# Mutating a minibinder against a Trichuris nuclear transport factor 2 domain-containing protein

The target was a nuclear transport factor 2 domain-containing protein from Trichuris.

Target sequence: MTEETSRDMTIASNVATLFLRLYHKRNLYGHLSREAENLFMPDAVLIFDGNQLTSVQNIAQFYRSVHNVTSEVIHCDAQLLRRPHMPYVVMAVVTIEVDETSATQKRVYHTLVLMKNDNHYKIKSAIVRHMPI

Starting binder sequence: MKKIKIKYKLNEKYEVDEVEIYGLEKGGFLGFILKIKKNGEEVYEDVISIVLDTEKEFSEEEAIDIALEKLKELKEEVKKEEQ

Here is the predicted structure of the unmutated complex.
């Protein structure tokens, strides 16, 4: 793995980590637009259990609706795909989500496409699937 | 990631006692997760990401200074919301 590839993978991993923290938390006063603006491309698409959400405002509202859960990453795979002018990272992440109220557990599969834009990796696409354990 | 213990009061109800800092190990990115408590109980996390510069590495001191500036901004937002 080259030095440039290792650096890009580390940056993409950090963005994905912040995304996963956003996934299971509430922001103070419900303000997610700044975080969504920083993590998501303006034209990002989230598919959640087959439901398509577009615009960062709708995506932020989805994450604002997640309450009282904790999650832990149990698998994370990533691949840097180089194009001469458009590098991107594809990530496959599996988390265990625990509902703090009922103690119910779900396995959650995340497929993320992150694109490099102006020295930032931002989420272009997220596909999330919740499965029973 | 680096955890920094801090005690920063946003107002009479809310305070931040921990900041998680992402990006110190490789540079080119700096991100923060703020652990926000109400009456000693963690109730919120706020995610703040900083503009990436793939050629800049951030020292821990620089990252803490940026985190404190972001905390000041959050305090002003809380003040406006409570008015």
């Amino acid at each position: 793995m080259t030095e440039e590839t290792s650096r890009d993978m580390t940056i993409a991993s950090n963005v994905a980590t912040l995304f996963l923290r956003l996934y299971h938390k509430r922001n103070l006063y419900g303000h997610l637009s700044r975080e969504a603006e920083n993590l998501f491309m303006p034209d990002a698409v989230l598919i959640f259990d087959g439901n398509q959400l577009t615009s960062v405002q709708n995506i932020a509202q989805f994450y604002r609706s997640v309450h009282n859960v904790t999650s832990e990453v149990i698998h994370c795979d990533a691949q840097l795909l180089r194009r001469p002018h458009m590098p991107y990272v594809v990530m496959a992440v599996v988390t265990i989500e625990v509902d703090e109220t009922s103690a119910t557990q779900k396995r959650v599969y995340h497929t993320l496409v992150l694109m490099k834009n102006d020295n930032h990796y931002k989420i272009k696409s997220a596909i999330v699937r919740h499965m029973p354990i | 990631m680096k955890k920094i213990k801090i005690k920063y009061k946003l107002n009479e109800k809310y305070e931040v006692d921990e900041v998680e800092i992402y990006g110190l190990e490789k540079g080119g990115f700096l991100g923060f997760i703020l652990k926000i408590k109400k009456n000693g109980e963690e109730v919120y996390e706020d995610v703040i990401s900083i503009v990436l510069d793939t050629e800049k590495e951030f020292s821990e001191e620089e990252a803490i200074d940026i985190a404190l500036e972001k905390l000041k901004e959050l305090k002003e937002e809380v003040k406006k919301e409570e008015q």

All structures and binding effects described here were computed, not measured.

## Round 1: E20V

E20V was predicted to be neutral. The binder's E20, on strand 2, had formed a salt bridge with target R21, whereas valine made no lasting contact. Binder I50 gained a backbone hydrogen bond to target E35, so the bridge was apparently dispensable or compensated for. The mutation was not kept.

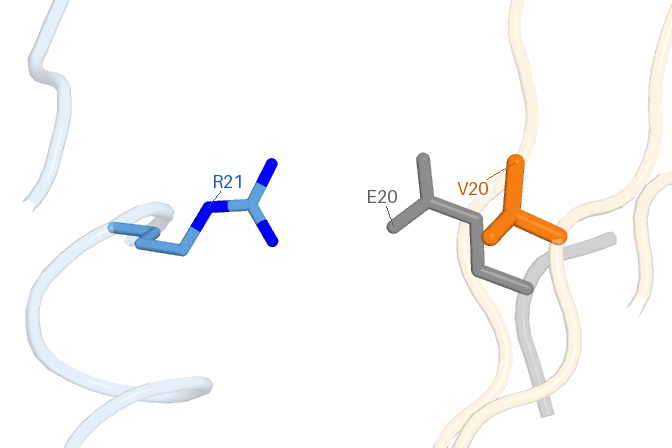
E20V beside target R21, with the old side chain in gray, the new one in orange and target residues in blue. In every panel, a dashed line is a polar contact in that particular model; only those that persist from model to model count as bonds in the text.

## Round 2: E20N and D46A

Predicted affinity fell with E20N and D46A. Asparagine removed the charge facing target R21, while alanine shortened a strand 4 residue that had grazed target N27. The variant could not be placed reliably on the target, leaving the cause unresolved, and was dropped.

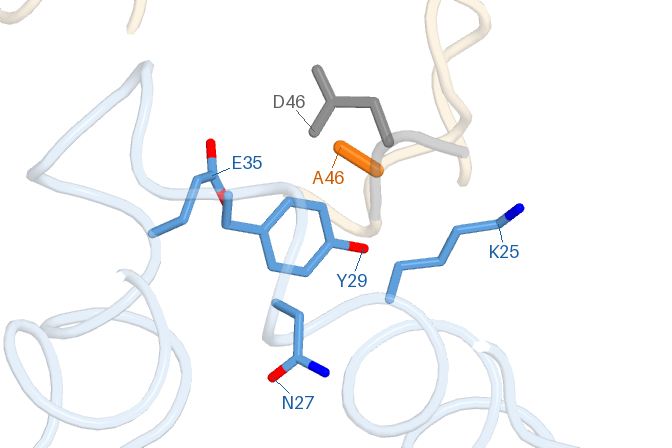
D46A with target K25, N27, Y29 and E35.

## Round 3: E45F and E81I

Together, E45F and E81I were predicted to be deleterious. Binder E45, on strand 4, had formed a salt bridge with target R21, packed against K25 and hydrogen-bonded to R26 through the backbone. Binder E81, on the helix, had rested on target Y29. Phenylalanine cannot form a salt bridge, a possible explanation, but the binding mode became uncertain and neither mutation was retained.

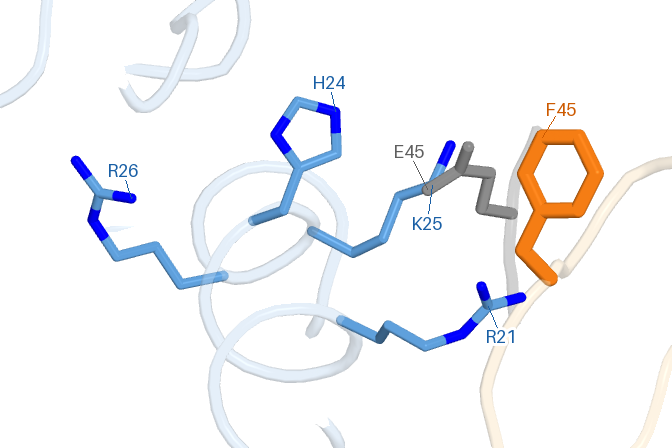
E45F with target R21, H24, K25 and R26.

## Round 4: V47K and E55G

The combination of V47K and E55G lowered predicted affinity. Binder V47, on strand 4, had packed against target L18, while loop residue E55 only brushed target R7. A charged lysine plausibly suited the leucine surface poorly, although no dependable complex emerged to confirm this. The starting binder remained the working design.

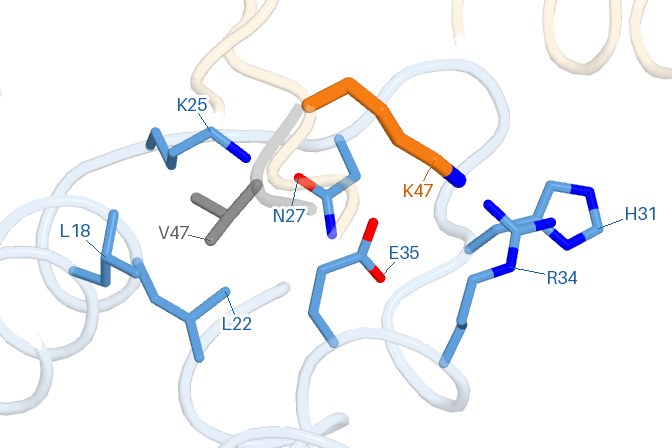
V47K overlaid on the earlier pose, near target L18, L22, N27 and E35.

## Round 5: Y44I

Y44I was predicted to be tolerated, without benefit. The strand 4 tyrosine had lain across target R26, N27 and L28, and isoleucine held none of them. Binder I36 also lost its packing on target L28, and binder E45 its backbone bond to target R26. These contacts seemed to contribute little here, but Y44 stayed.

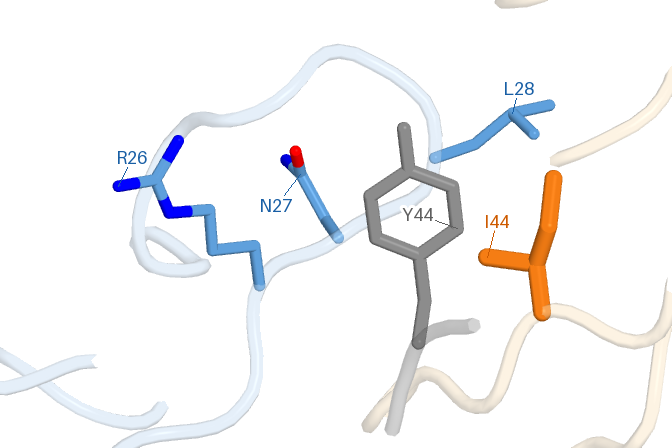
Y44I with target R26, N27 and L28.

## Round 6: D46Q and V78I

D46Q and V78I were predicted to be strongly advantageous. Where aspartate had scarcely reached target N27, the longer glutamine packed against it and hydrogen-bonded to it and to the backbone of target L28 and Y29. On the binder's helix, isoleucine extended the valine's packing from target Y29 to L28 as well.

Elsewhere, binder K26, F29 and E42 gained packing on target R7, L39 and K25, respectively. Both new side chains appeared to grip the same target loop better, though their contributions could not be separated. This became the working design.

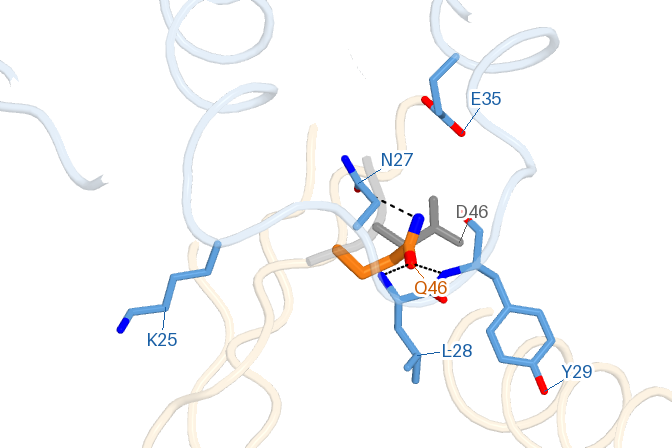
D46Q with target K25, N27, L28, Y29 and E35.

## Round 7: E45K and Q46K

Predicted affinity fell sharply with E45K and Q46K. In the working design, E45 engaged target R21 and H24, and Q46 bonded to the target's N27–Y29 stretch. The lysines probably brought repulsion near R21 and fitted the loop's hydrogen bonds poorly. No trustworthy arrangement was found, and both were discarded.

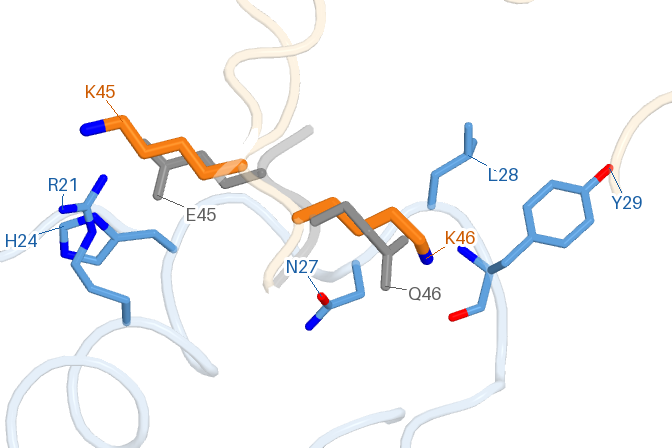
E45K and Q46K overlaid on the earlier pose, with target R21, H24, N27, L28 and Y29.

## Round 8: E42R and L74F

E42R with L74F was predicted to be highly damaging. Arginine lost the packing that binder E42 had made on target K25, perhaps through charge repulsion. On the helix, leucine had skimmed target Y29, whereas phenylalanine packed on target H31. The binder shifted, gaining some contacts but losing its E20 bridge to target R21 and its Y22 packing on target N14 and T17. The pair was set aside.

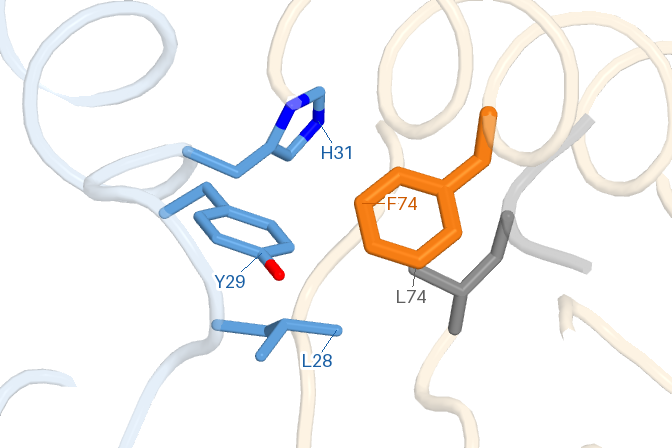
L74F with target L28, Y29 and H31.

## Round 9: E45D and T54I

A large drop in predicted affinity followed E45D and T54I. Aspartate kept the charge at binder position 45 but may have been too short to reach target R21 and H24. Loop residue T54 had only lightly touched target N119. With the complex poorly defined, either mutation could have been responsible, and neither was kept.

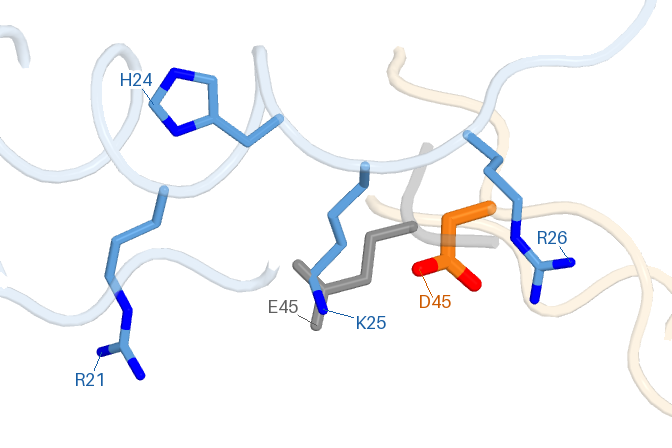
E45D with target R21, H24, K25 and R26.

## Round 10: G31P

G31P was predicted to be severely deleterious. This strand 3 glycine had made only marginal contact with target L18, yet the variant had no convincing binding mode. Any side chain might crowd that spot, and proline also lacks the backbone NH used in strand pairing. Glycine was retained.

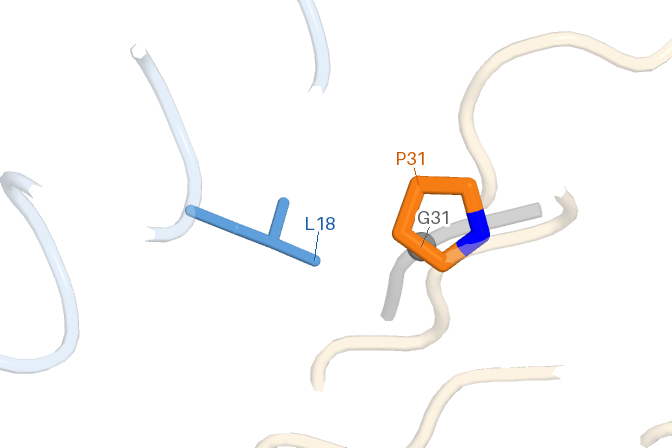
G31P beside target L18.

## Round 11: V51N

Predicted affinity rose with V51N. The strand 4 valine had packed on target N38 and H120. Asparagine preserved the H120 contact and hydrogen-bonded to the backbone of N38, suggesting that a short amide suited this polar spot. Binder Y44 also gained a hydrogen bond to target R26. V51N joined the working design.

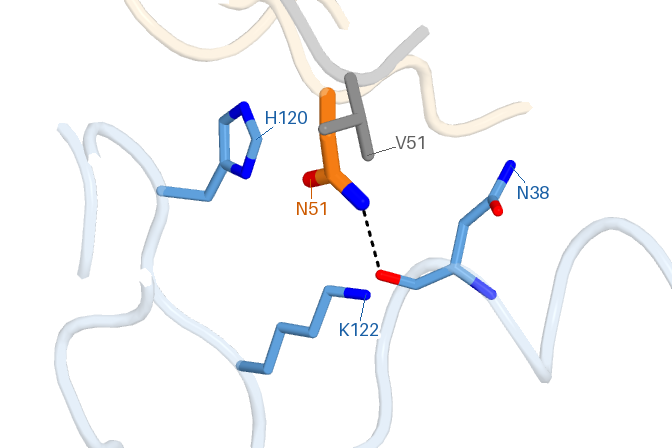
V51N with target N38, H120 and K122.

## Round 12: Y22Q and N51Q

Y22Q and N51Q together were predicted to be very damaging. On strand 2, Q22 still packed on target N14, T17 and L18 and added a bond to the N14 backbone. Q51 kept target H120 but exchanged the N38 bond for one to K122, and binder Y44 lost its bond to target R26. The new bonds may not have repaid the loss of an aromatic face or of asparagine's fit. The working design was unchanged.

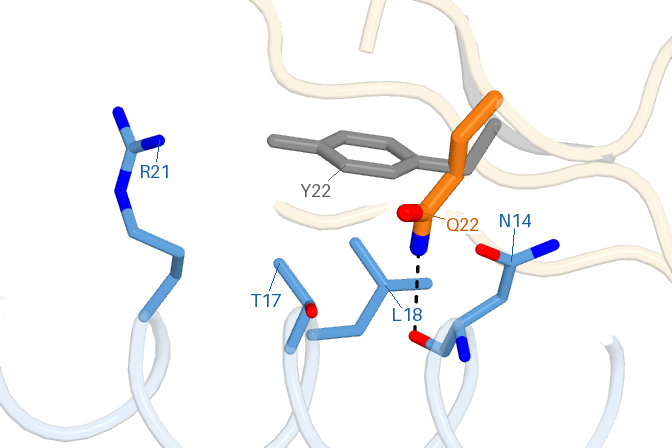
Y22Q with target N14, T17, L18 and R21.

## Round 13: F32D

F32D cut predicted affinity steeply. The strand 3 phenylalanine had hardly met target L18, so direct contacts did not explain the result. Aspartate may have disrupted the binder's own hydrophobic packing. The variant could not be positioned with confidence and was rejected.

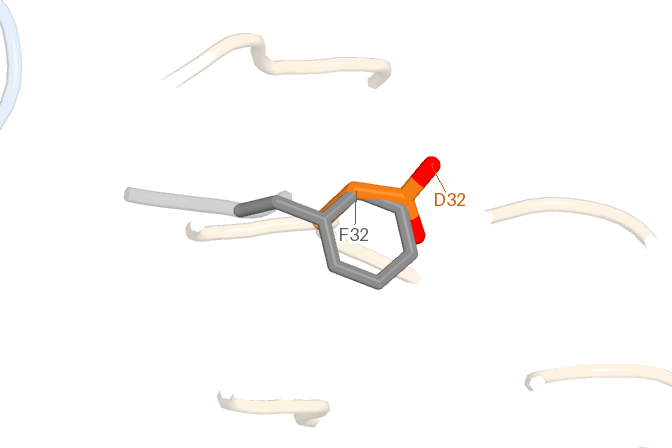
F32D, with no target residue close enough to be drawn.

## Round 14: G31R and E55D

G31R and E55D were predicted to be strongly deleterious. Arginine added bulk and charge beside target L18, and aspartate shortened a loop residue that now packed on target R7. The binding mode was unresolved. As with proline, crowding at binder position 31 was plausible, though E55D could have contributed. Both were dropped.

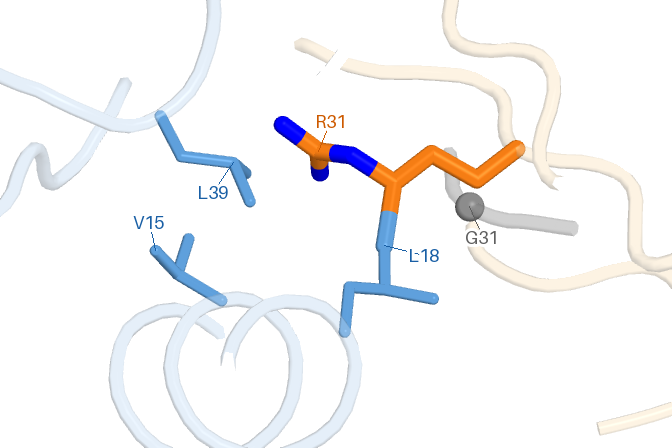
G31R with target V15, L18 and L39.

## Round 15: L52F

L52F left predicted affinity about level. Both leucine and phenylalanine at this loop position only grazed target N119 and H120, so the ring seemed to find little extra surface. Binder S49 gained a hydrogen bond to the backbone of target E35, but leucine stayed.

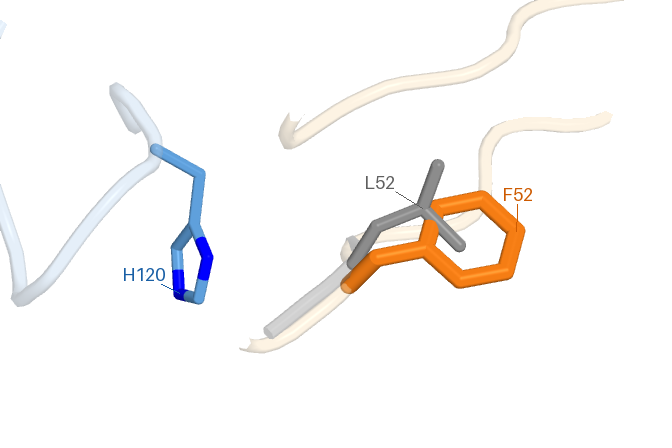
L52F beside target H120.

## Round 16: K9P and E41K

The pair K9P and E41K was predicted to be beneficial. Neither binder position, in a loop and on strand 4 respectively, touched the target consistently before or after, so contacts did not explain the gain. Loop stiffening or altered surface charge were possibilities. Both mutations entered the working design.

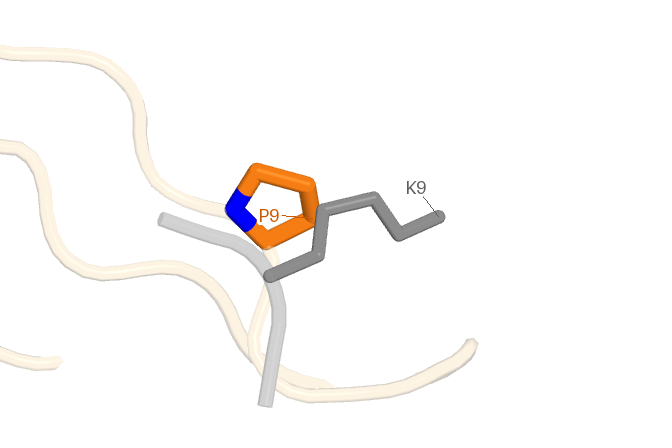
K9P, with no target residue near enough to be drawn.

## Round 17: Y14Q and E20L

Predicted affinity plunged with Y14Q and E20L, and no reliable complex was obtained. Binder loop residue Y14 had packed on target L28, and binder E20 had paired with target R21. Because E20V had been tolerated earlier, losing the aromatic ring was a reasonable suspect, although it was never tested alone. The pair was not adopted.

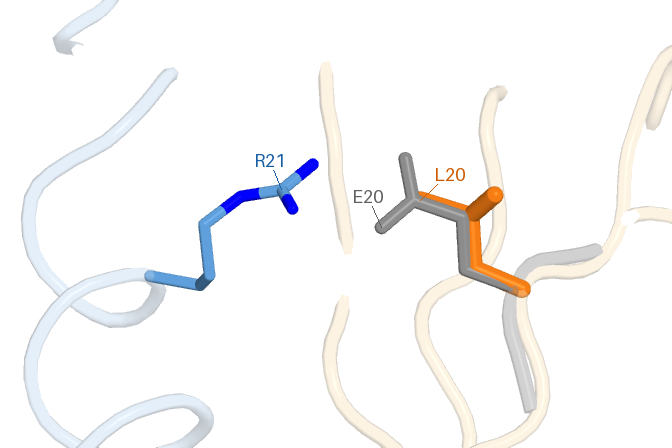
E20L overlaid on the earlier pose, beside target R21.

## Round 18: E25G and L52F

E25G with L52F was predicted to be neutral. Binder loop position 25 made no persistent target contact in either form. Position 52 kept its bond to target H120, which used the binder's backbone and so needed no particular side chain. Binder K26 lost its packing on target R7. Neither mutation was carried forward.

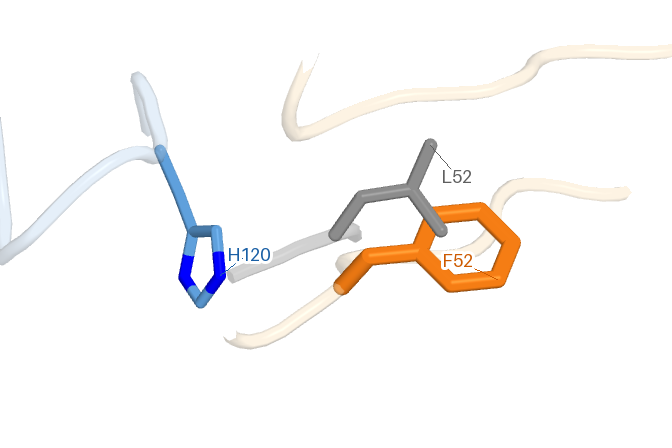
L52F with target H120.

## Round 19: V19I

V19I was predicted to be damaging. Neither side chain at this strand 2 position engaged the target steadily, and binder K26, I48 and S49 even gained packing on target I11, E35 and L39, respectively. The contacts therefore did not account for the decline. Valine was kept.

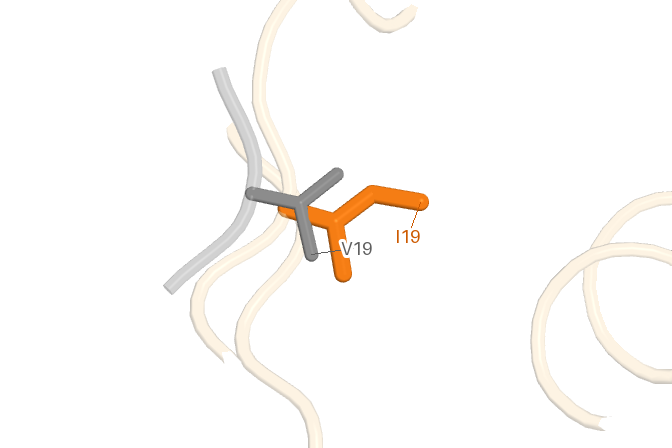
V19I, with no target residue close enough to be shown.

## The resulting design

The best design was that of round 16, carrying K9P, E41K, D46Q, V51N and V78I. Its interface was modelled with confidence, and its predicted affinity was far above that of the start.

Final sequence: MKKIKIKYPLNEKYEVDEVEIYGLEKGGFLGFILKIKKNGKEVYEQVISINLDTEKEFSEEEAIDIALEKLKELKEEIKKEEQ

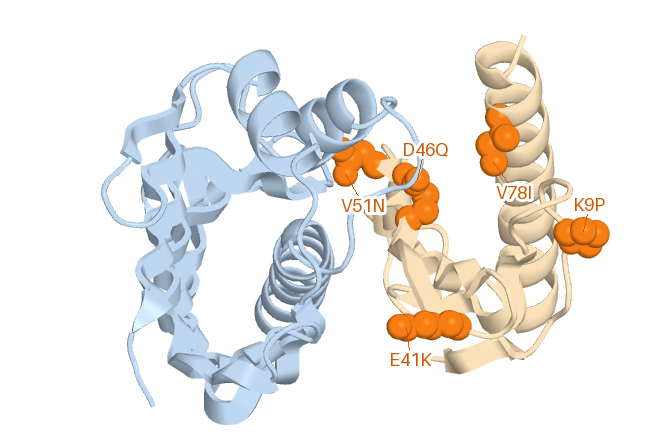
The whole final complex, with the target in pale blue, the binder in pale orange and side chains that differ from the start as orange spheres.

## What this target wants from a binder

The predictions favored hydrophobic cover for the target's helical surface around L18, supplied by binder Y22, F29, I33 and V47, with glycine at position 31. At the target's N27–Y29 loop, they favored a glutamine at binder position 46 that could reach the backbone, together with packing on target L28 from binder Y14 and I78.

Polar contacts completed the modelled interface. Binder E45 met target R21 and H24, the short amide of binder N51 bonded to the backbone of target N38, and binder E77 paired with target R34. Binder positions 20, 44 and 52 each tolerated a substitution.

The predictions argued against proline at binder position 31, aspartate at 32 and isoleucine at 19. Less certainly, since these were tested only in pairs, they disfavored replacing E45, removing the rings of Y14 or Y22, lengthening N51, or placing positive charge at binder positions 31, 42, 46 or 47.